A tyrosine on an exposed strand marks this site on a C-terminal processing peptidase from flowering plants, offering a binder both an aromatic ring and a backbone to pair with.

Target sequence: MDNGTTAVGYLRLKEFNALARKDLAIAIKRLSDMGATYFVLDLRDNLGGLVQAGVEITKLFLDEGSTVISTVGRDSEPQDIVSAGATPLVSAPLIVLVNNKTASASEIVASALHDNCKAVLVGEKTYGKGLIQSVFELSDGSGLVVTVGKYVTKNHTDINGNGIPPDFRNLPAWSDVTQRLSECRRQSSTAMF

Starting minibinder: EDEEDEEGSLKIIGDGREEIRLTEKDVKELLKEIFEGYNVKIKKAYLDRNGKDWLLFVIFYLS

A model of the two together, with the target as the first chain:
Amino acid sequence: MDNGTTAVGYLRLKEFNALARKDLAIAIKRLSDMGATYFVLDLRDNLGGLVQAGVEITKLFLDEGSTVISTVGRDSEPQDIVSAGATPLVSAPLIVLVNNKTASASEIVASALHDNCKAVLVGEKTYGKGLIQSVFELSDGSGLVVTVGKYVTKNHTDINGNGIPPDFRNLPAWSDVTQRLSECRRQSSTAMF
Amino acid sequence: EDEEDEEGSLKIIGDGREEIRLTEKDVKELLKEIFEGYNVKIKKAYLDRNGKDWLLFVIFYLS
Repeated sequence: MDNGTTAVGYLRLKEFNALARKDLAIAIKRLSDMGATYFVLDLRDNLGGLVQAGVEITKLFLDEGSTVISTVGRDSEPQDIVSAGATPLVSAPLIVLVNNKTASASEIVASALHDNCKAVLVGEKTYGKGLIQSVFELSDGSGLVVTVGKYVTKNHTDINGNGIPPDFRNLPAWSDVTQRLSECRRQSSTAMF
Repeated sequence: EDEEDEEGSLKIIGDGREEIRLTEKDVKELLKEIFEGYNVKIKKAYLDRNGKDWLLFVIFYLS
């Protein structure tokens, strides 16, 4: 963290529901209007929710053309979900807090922001829930859960079974955040293949 | 205060006198845990519409 007085916008999101994208965007705008220049997104203990809400929230922070997440189904090539169309709502780098209960849609958000060099992750390795599952209703009213695919990060790492490791265990100084993200952007440019 | 009235569901002012589903003490403890070693001065805190606590957002100063 910086030495002087710093205005910080803190956001804790406990789940990804149908209102999360809209309300988070309103909250970010309001914090920015009040002078927040640094943001902390707290996803600790967020077990996930609607994957589409996670994808849309991630796009609030990503440049056009950035990959959010990839899906891999049975016998198919990876398919990328890409941020398109809009200027990000926040261009400043951010800290995302994670722990071992950060799961599913929360892991998609954390990995996308991390792998696109927009956030550093602070805390603990996340839960590792990255399967895409469908439920098929049987004639007796019971359900059959079938795994139909998995999520893979922009950097082609499986989320399921692994989780997302943090960059820092404890809150870093803001200069360390900016340095880490500058190194991330440099490595991404040279390691395009 | 103008900022308090517009949302209608929840207000936290740095002196802790607003009605919320989370107390000002709860918010201060959360921020102290995260920003250990810094002086945290809460400017404003908000919960989601209708007082549900699935989204908490706070603007504060570190020094």

Every structure and binding outcome here comes from computation, not experiment.

The binder's fourth strand, Asp53 to Leu62, runs alongside the target strand carrying that tyrosine, Tyr10. Binder Leu30, Leu31 and Ile34 reach Tyr10 from a helix, while Leu55, Phe57 and Ile59 face a helix of the target. Each design is compared with the reference, the best design so far, initially the starting minibinder.

## Design 1: F60W and L62I

With F60W and L62I, computed binding goes down. In the reference, these fourth-strand residues form backbone hydrogen bonds with the target and cover its Val8, with Phe60 also touching Tyr10. The new design has no reliable pose, so crowding by tryptophan or branched isoleucine is only a guess. Neither change is kept.

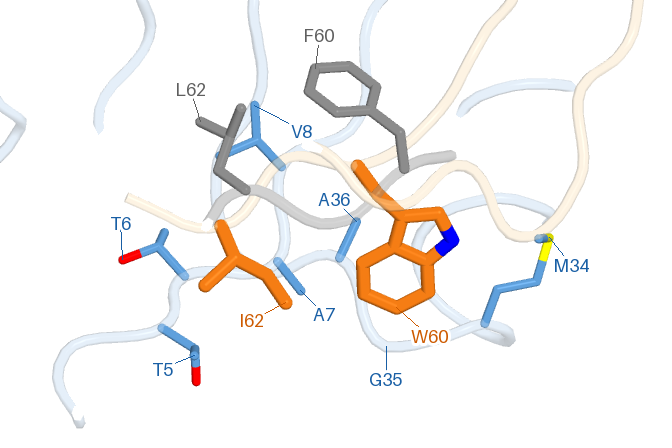
F60W and L62I near target Thr6, Val8 and Met34, with old side chains gray, new ones orange and target residues blue. Each close-up shows one of several predicted models, with close polar atoms joined by dashes; the discussion ignores those that don't recur across predictions.

## Design 2: W54Y and L56Q

W54Y and L56Q leave the modelled interaction about level. Both fourth-strand positions retain their backbone hydrogen bonds, to target Lys14 and Arg12 respectively, which suggests some freedom in side chain. Tyr54 adds packing and a hydrogen bond to target Asp23, without a net gain for the pair. The reference stands.

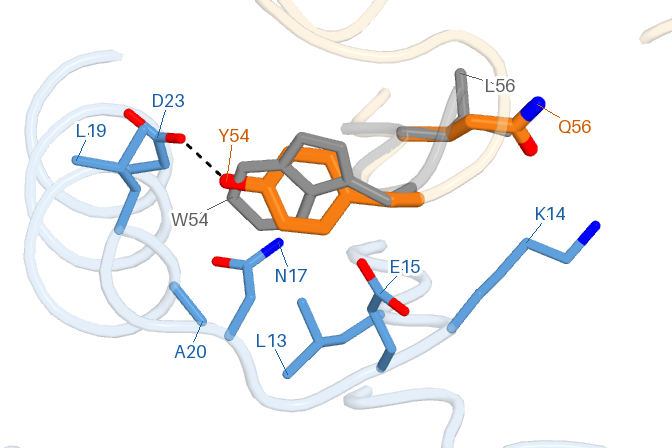
W54Y and L56Q near target Leu13, Lys14, Asn17 and Asp23.

## Design 3: D53S

D53S makes the modelled interaction much stronger. At the start of the fourth strand, Asp53 forms a salt bridge with target Lys14; serine instead rests against Glu15 and hydrogen-bonds to its backbone. Binder Asn50 also gains contacts with target Leu19 and Asp23, and Trp54 with Arg12. A small, neutral side chain probably settles more easily beside acidic Glu15. This becomes the reference.

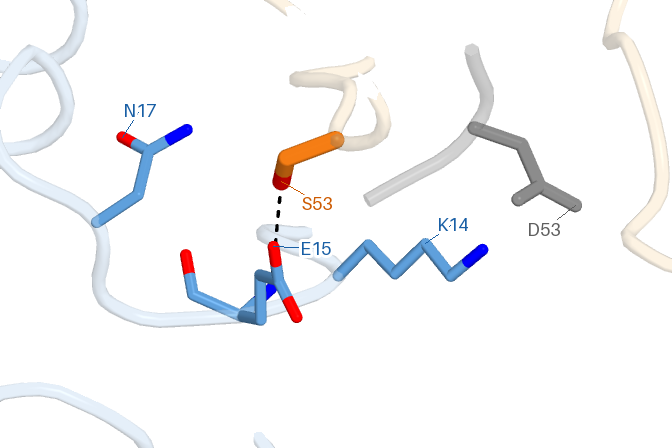
D53S near target Lys14, Glu15 and Asn17, with the old binder overlaid on the new pose.

## Design 4: Y38F and V58G

Computed binding drops sharply with Y38F and V58G. Loop residue 38 goes from grazing target Leu171 to packing against it. In the fourth strand, Gly58 keeps the backbone hydrogen bond to target Tyr10 but loses valine's side-chain contact. Glycine also tends to destabilize strands, making it the likelier cause, though neither change is tested alone. Both are discarded.

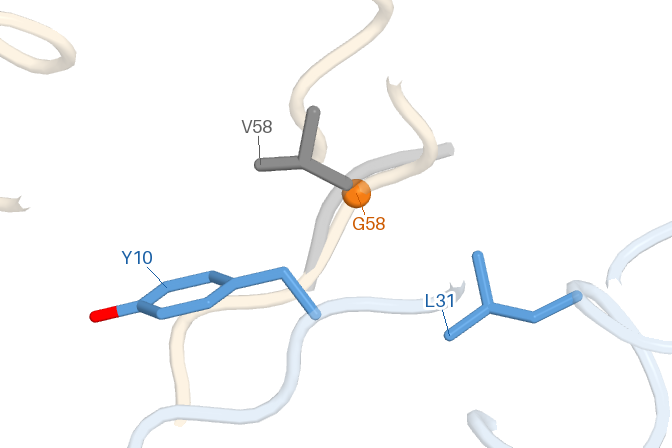
V58G near target Tyr10 and Leu31.

## Design 5: N50E and I59V

The pair N50E and I59V gives a far weaker modelled interaction. In the reference, third-strand Asn50 hydrogen-bonds to target Asp23, and Ile59 nestles among target Leu31, Met34, Gly35 and Ala36. No dependable pose emerges. Glutamate might repel Asp23, or valine might underfill its hollow. The reference is retained.

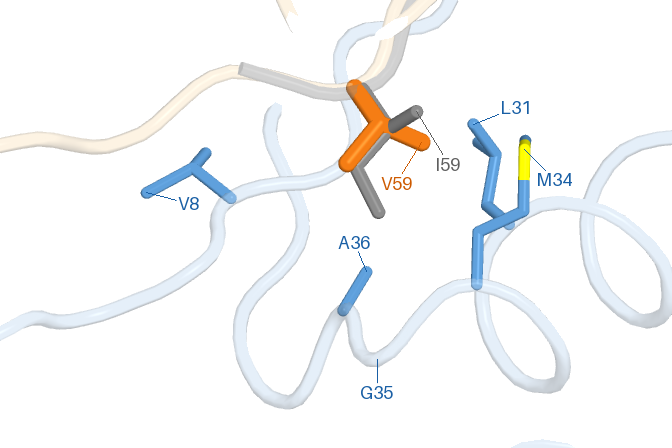
I59V near target Leu31, Met34, Gly35 and Ala36.

## Design 6: D15E

After D15E, computed binding is essentially unchanged. This binder loop position makes no lasting contact with the target as either acid, so the extra length appears to matter little. Aspartate stays.

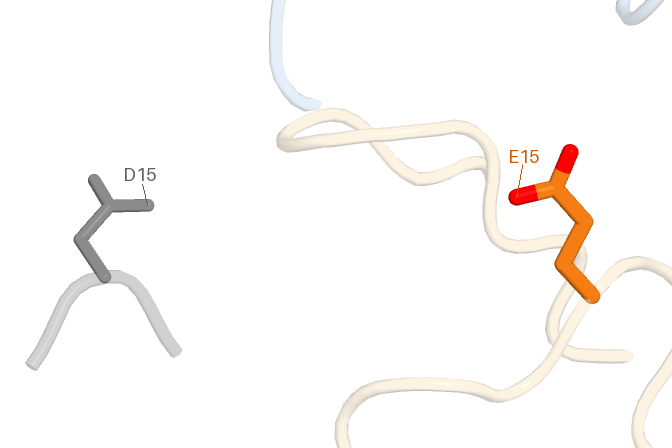
D15E, with the old binder overlaid on the new pose and no target residue near enough to draw.

## Design 7: L56E and Y61K

L56E and Y61K send computed binding steeply down. In the reference's fourth strand, Leu56 pairs with the backbone of target Arg12, and Tyr61 lies against Thr5 and Ala7. Charged replacements may suit this paired strand poorly, but with no trustworthy pose the cause remains open. Neither is carried forward.

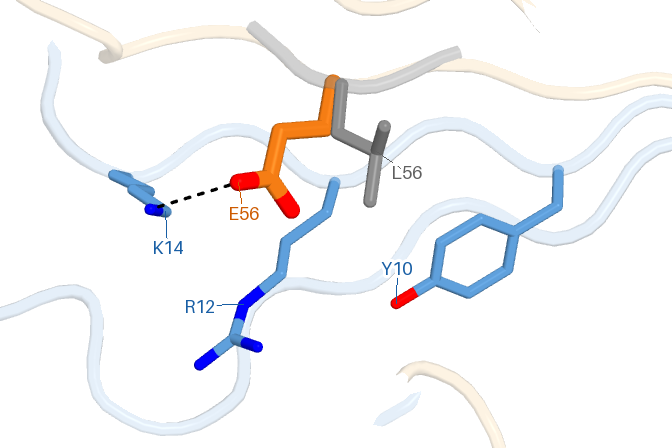
L56E near target Tyr10, Arg12 and Lys14.

## Design 8: D26S and D48Y

The modelled interaction gets stronger with D26S and D48Y. Neither aspartate has a steady target contact, nor does Ser26 in the binder's helix. Third-strand Tyr48, however, packs against target Asp23 and Ile26 and hydrogen-bonds to Arg30. Binder Asp15 and Arg17 also form salt bridges with target Lys22 and Asp23, respectively. Tyrosine's ring and hydroxyl plausibly suit this mixed greasy and charged helix face, although its share is not isolated. Both changes enter the reference.

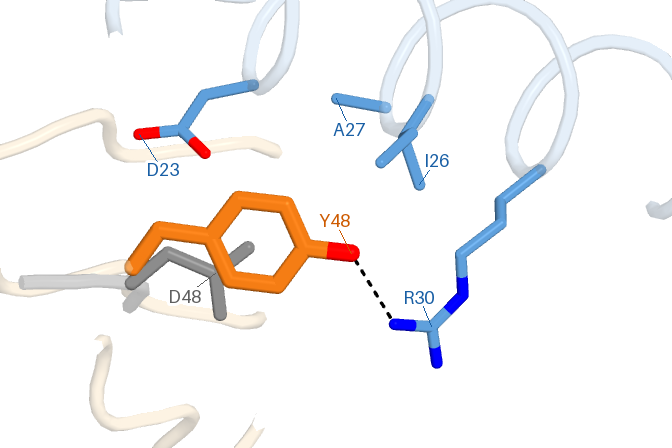
D48Y near target Asp23, Ile26, Ala27 and Arg30.

## Design 9: D15E and F57T

Combining D15E with F57T leaves computed binding roughly where it is. Glu15 loses the loop's salt bridge to target Lys22. In the fourth strand, Thr57 still touches target Leu11 and Ala27 but, unlike phenylalanine, misses Arg30 and Leu31. Binder Tyr46 now meets target Arg30 and Met34, and Tyr48 meets Ala27, perhaps compensating. The reference holds.

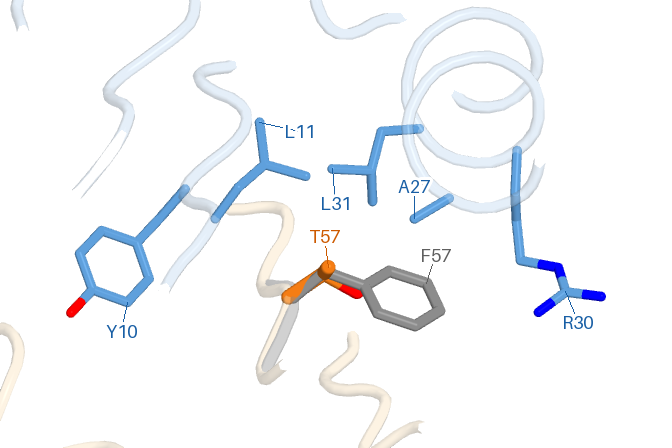
F57T near target Leu11, Ala27, Arg30 and Leu31.

## Design 10: W54K and I59P

With W54K and I59P, the modelled interaction weakens greatly. Trp54 in the reference lies against target Arg12 and Lys14, where lysine could be repelled. Proline replaces the isoleucine beside target Leu31 and Met34, and could distort the fourth strand. Both explanations are tentative, since no convincing pose is found. The changes are dropped.

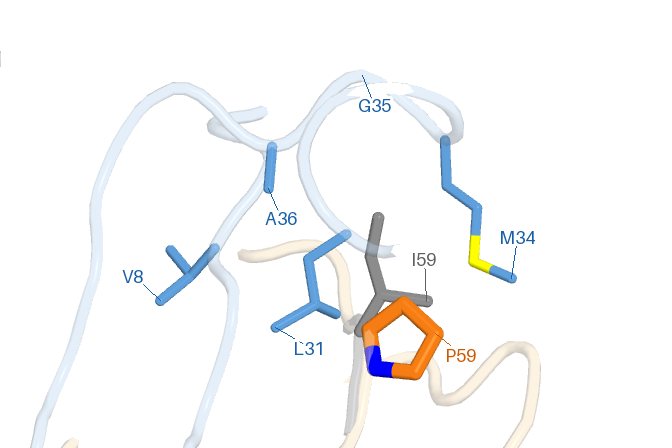
I59P near target Val8, Leu31, Met34 and Ala36.

## Design 11: L55F

L55F lowers computed binding. Leucine reaches from the fourth strand to target Leu13, Asp23 and Leu24; phenylalanine also touches Leu11, Arg12 and Ala27. Yet binder Glu19 loses its salt bridge to target Arg30, and Tyr48 loses contact with Ile26. The bulkier ring may displace neighboring interactions, so touching more residues need not help. Leucine remains.

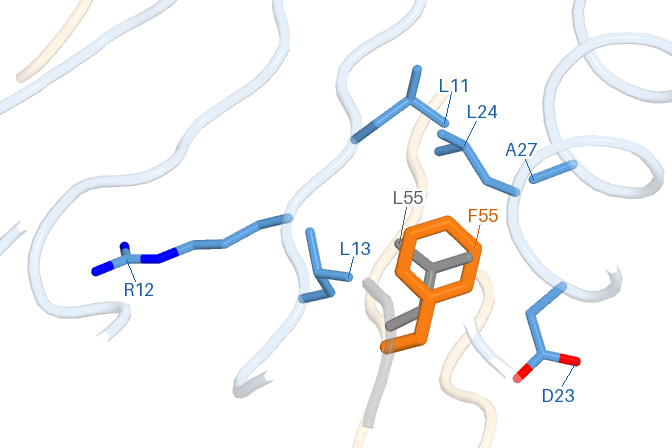
L55F near target Leu11, Leu13, Asp23, Leu24 and Ala27.

## Design 12: D15M and F35R

A large fall in computed binding follows D15M and F35R, both in binder loops. Met15 merely brushes target Asp23, giving up the Lys22 salt bridge. Arg35 abandons phenylalanine's packing on target Val40 and Leu171, a nonpolar patch ill suited to a charge. Binder Glu33 gains salt bridges, while Arg17 and Glu19 lose theirs. Since design 9 tolerates similar salt-bridge losses, F35R is the stronger suspect. Neither change stays.

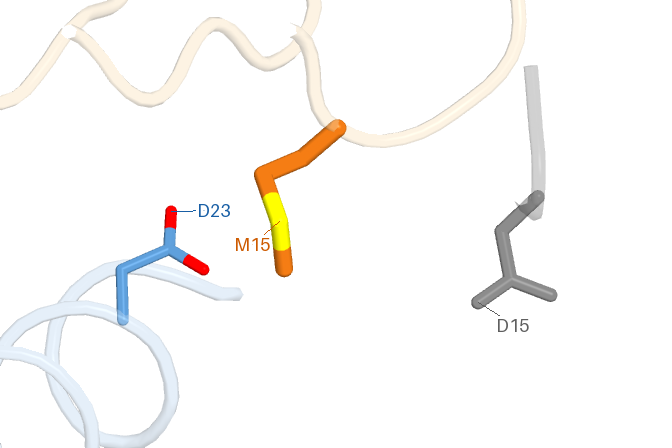
D15M near target Asp23, with the old binder overlaid on the new pose.

## Design 13: F57Y and Y61K

The modelled interaction gets weaker with F57Y and Y61K in the fourth strand. Tyr57 preserves phenylalanine's packing and adds a hydrogen bond to target Arg30, while Lys61 touches target Thr5 instead of Ala7. Binder Asp15 and Arg17 lose their salt bridges. Y61K also appears in design 7, which casts suspicion on it without proof. The reference is unchanged.

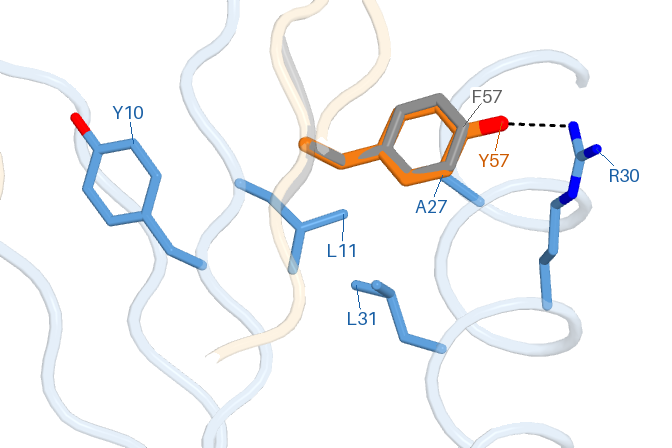
F57Y near target Leu11, Ala27, Arg30 and Leu31.

## Design 14: E18I and R49K

Computed binding goes up with E18I and R49K. These second- and third-strand positions have no steady target contact before or after, and binder Asn50 loses its packing on target Leu19. The contacts do not explain the gain, though isoleucine's preference for strands might steady the binder. This design becomes the reference.

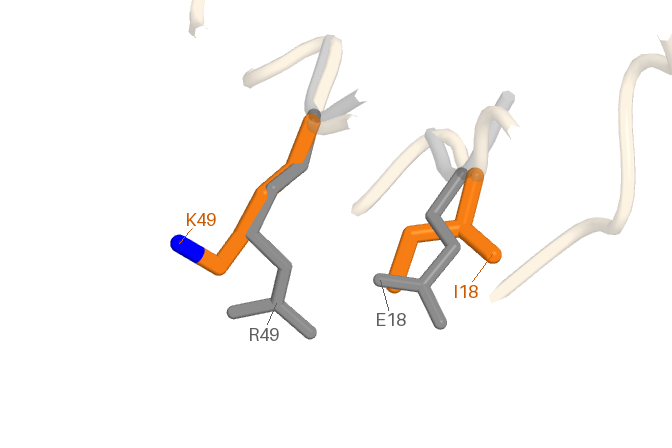
E18I and R49K, with no target residue near enough to draw.

## Design 15: V58W and S63A

V58W and S63A weaken the modelled interaction considerably. Like valine, Trp58 packs on target Tyr10 and pairs with its backbone, while terminal Ala63 only skims target Asn3 and Gly4, where serine has no steady contact. Elsewhere, binder Leu30, Ile34 and Phe35 lose contact with target Tyr10, Leu97 and Val40, respectively. The large ring may wedge the binder's helix away. Both changes are set aside.

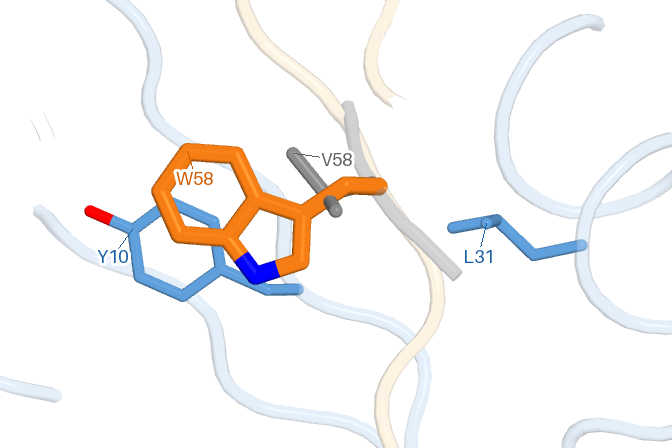
V58W near target Tyr10 and Leu31.

## The resulting binder

Design 14 is the best overall, carrying E18I, D26S, D48Y, R49K and D53S. Its interface is confidently modelled, and its predicted binding is far stronger than the starting minibinder's.

Final sequence: EDEEDEEGSLKIIGDGRIEIRLTEKSVKELLKEIFEGYNVKIKKAYLYKNGKSWLLFVIFYLS

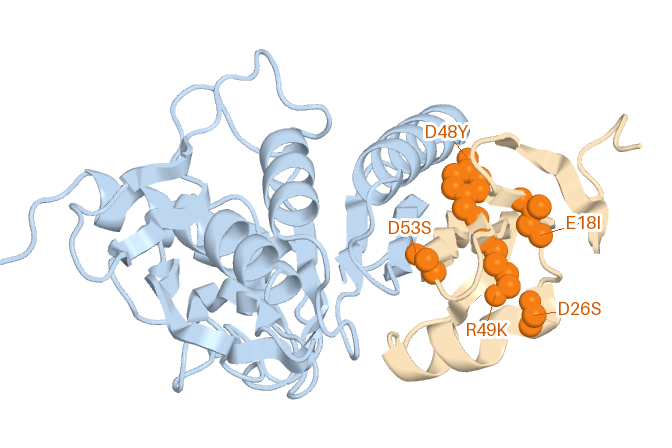
The final complex, target pale blue and binder pale orange, with side chains that differ from the start as orange spheres.

## What this target wants

The predictions favor a binder strand paired with target Thr6, Val8, Tyr10, Arg12 and Lys14, surrounded by well-fitted hydrophobic side chains. On one side, binder Leu30, Leu31, Ile34, Val58 and Phe60 gather around target Tyr10, and Phe35 covers Val40 and Leu171. On the other, Leu55 and Ile59 meet the target's helix, with position 57 accepting phenylalanine or, in one pairing, threonine.

At the edges, they favor small, neutral serine at binder position 53, the clearest single gain, and probably tyrosine at 48. Individual salt bridges appear less decisive.

They disfavor phenylalanine at 55. With less certainty, because these changes come in pairs, they also argue against glycine or tryptophan at 58, valine or proline at 59, extra bulk at 60, and positive charges at 35, 54 and 61.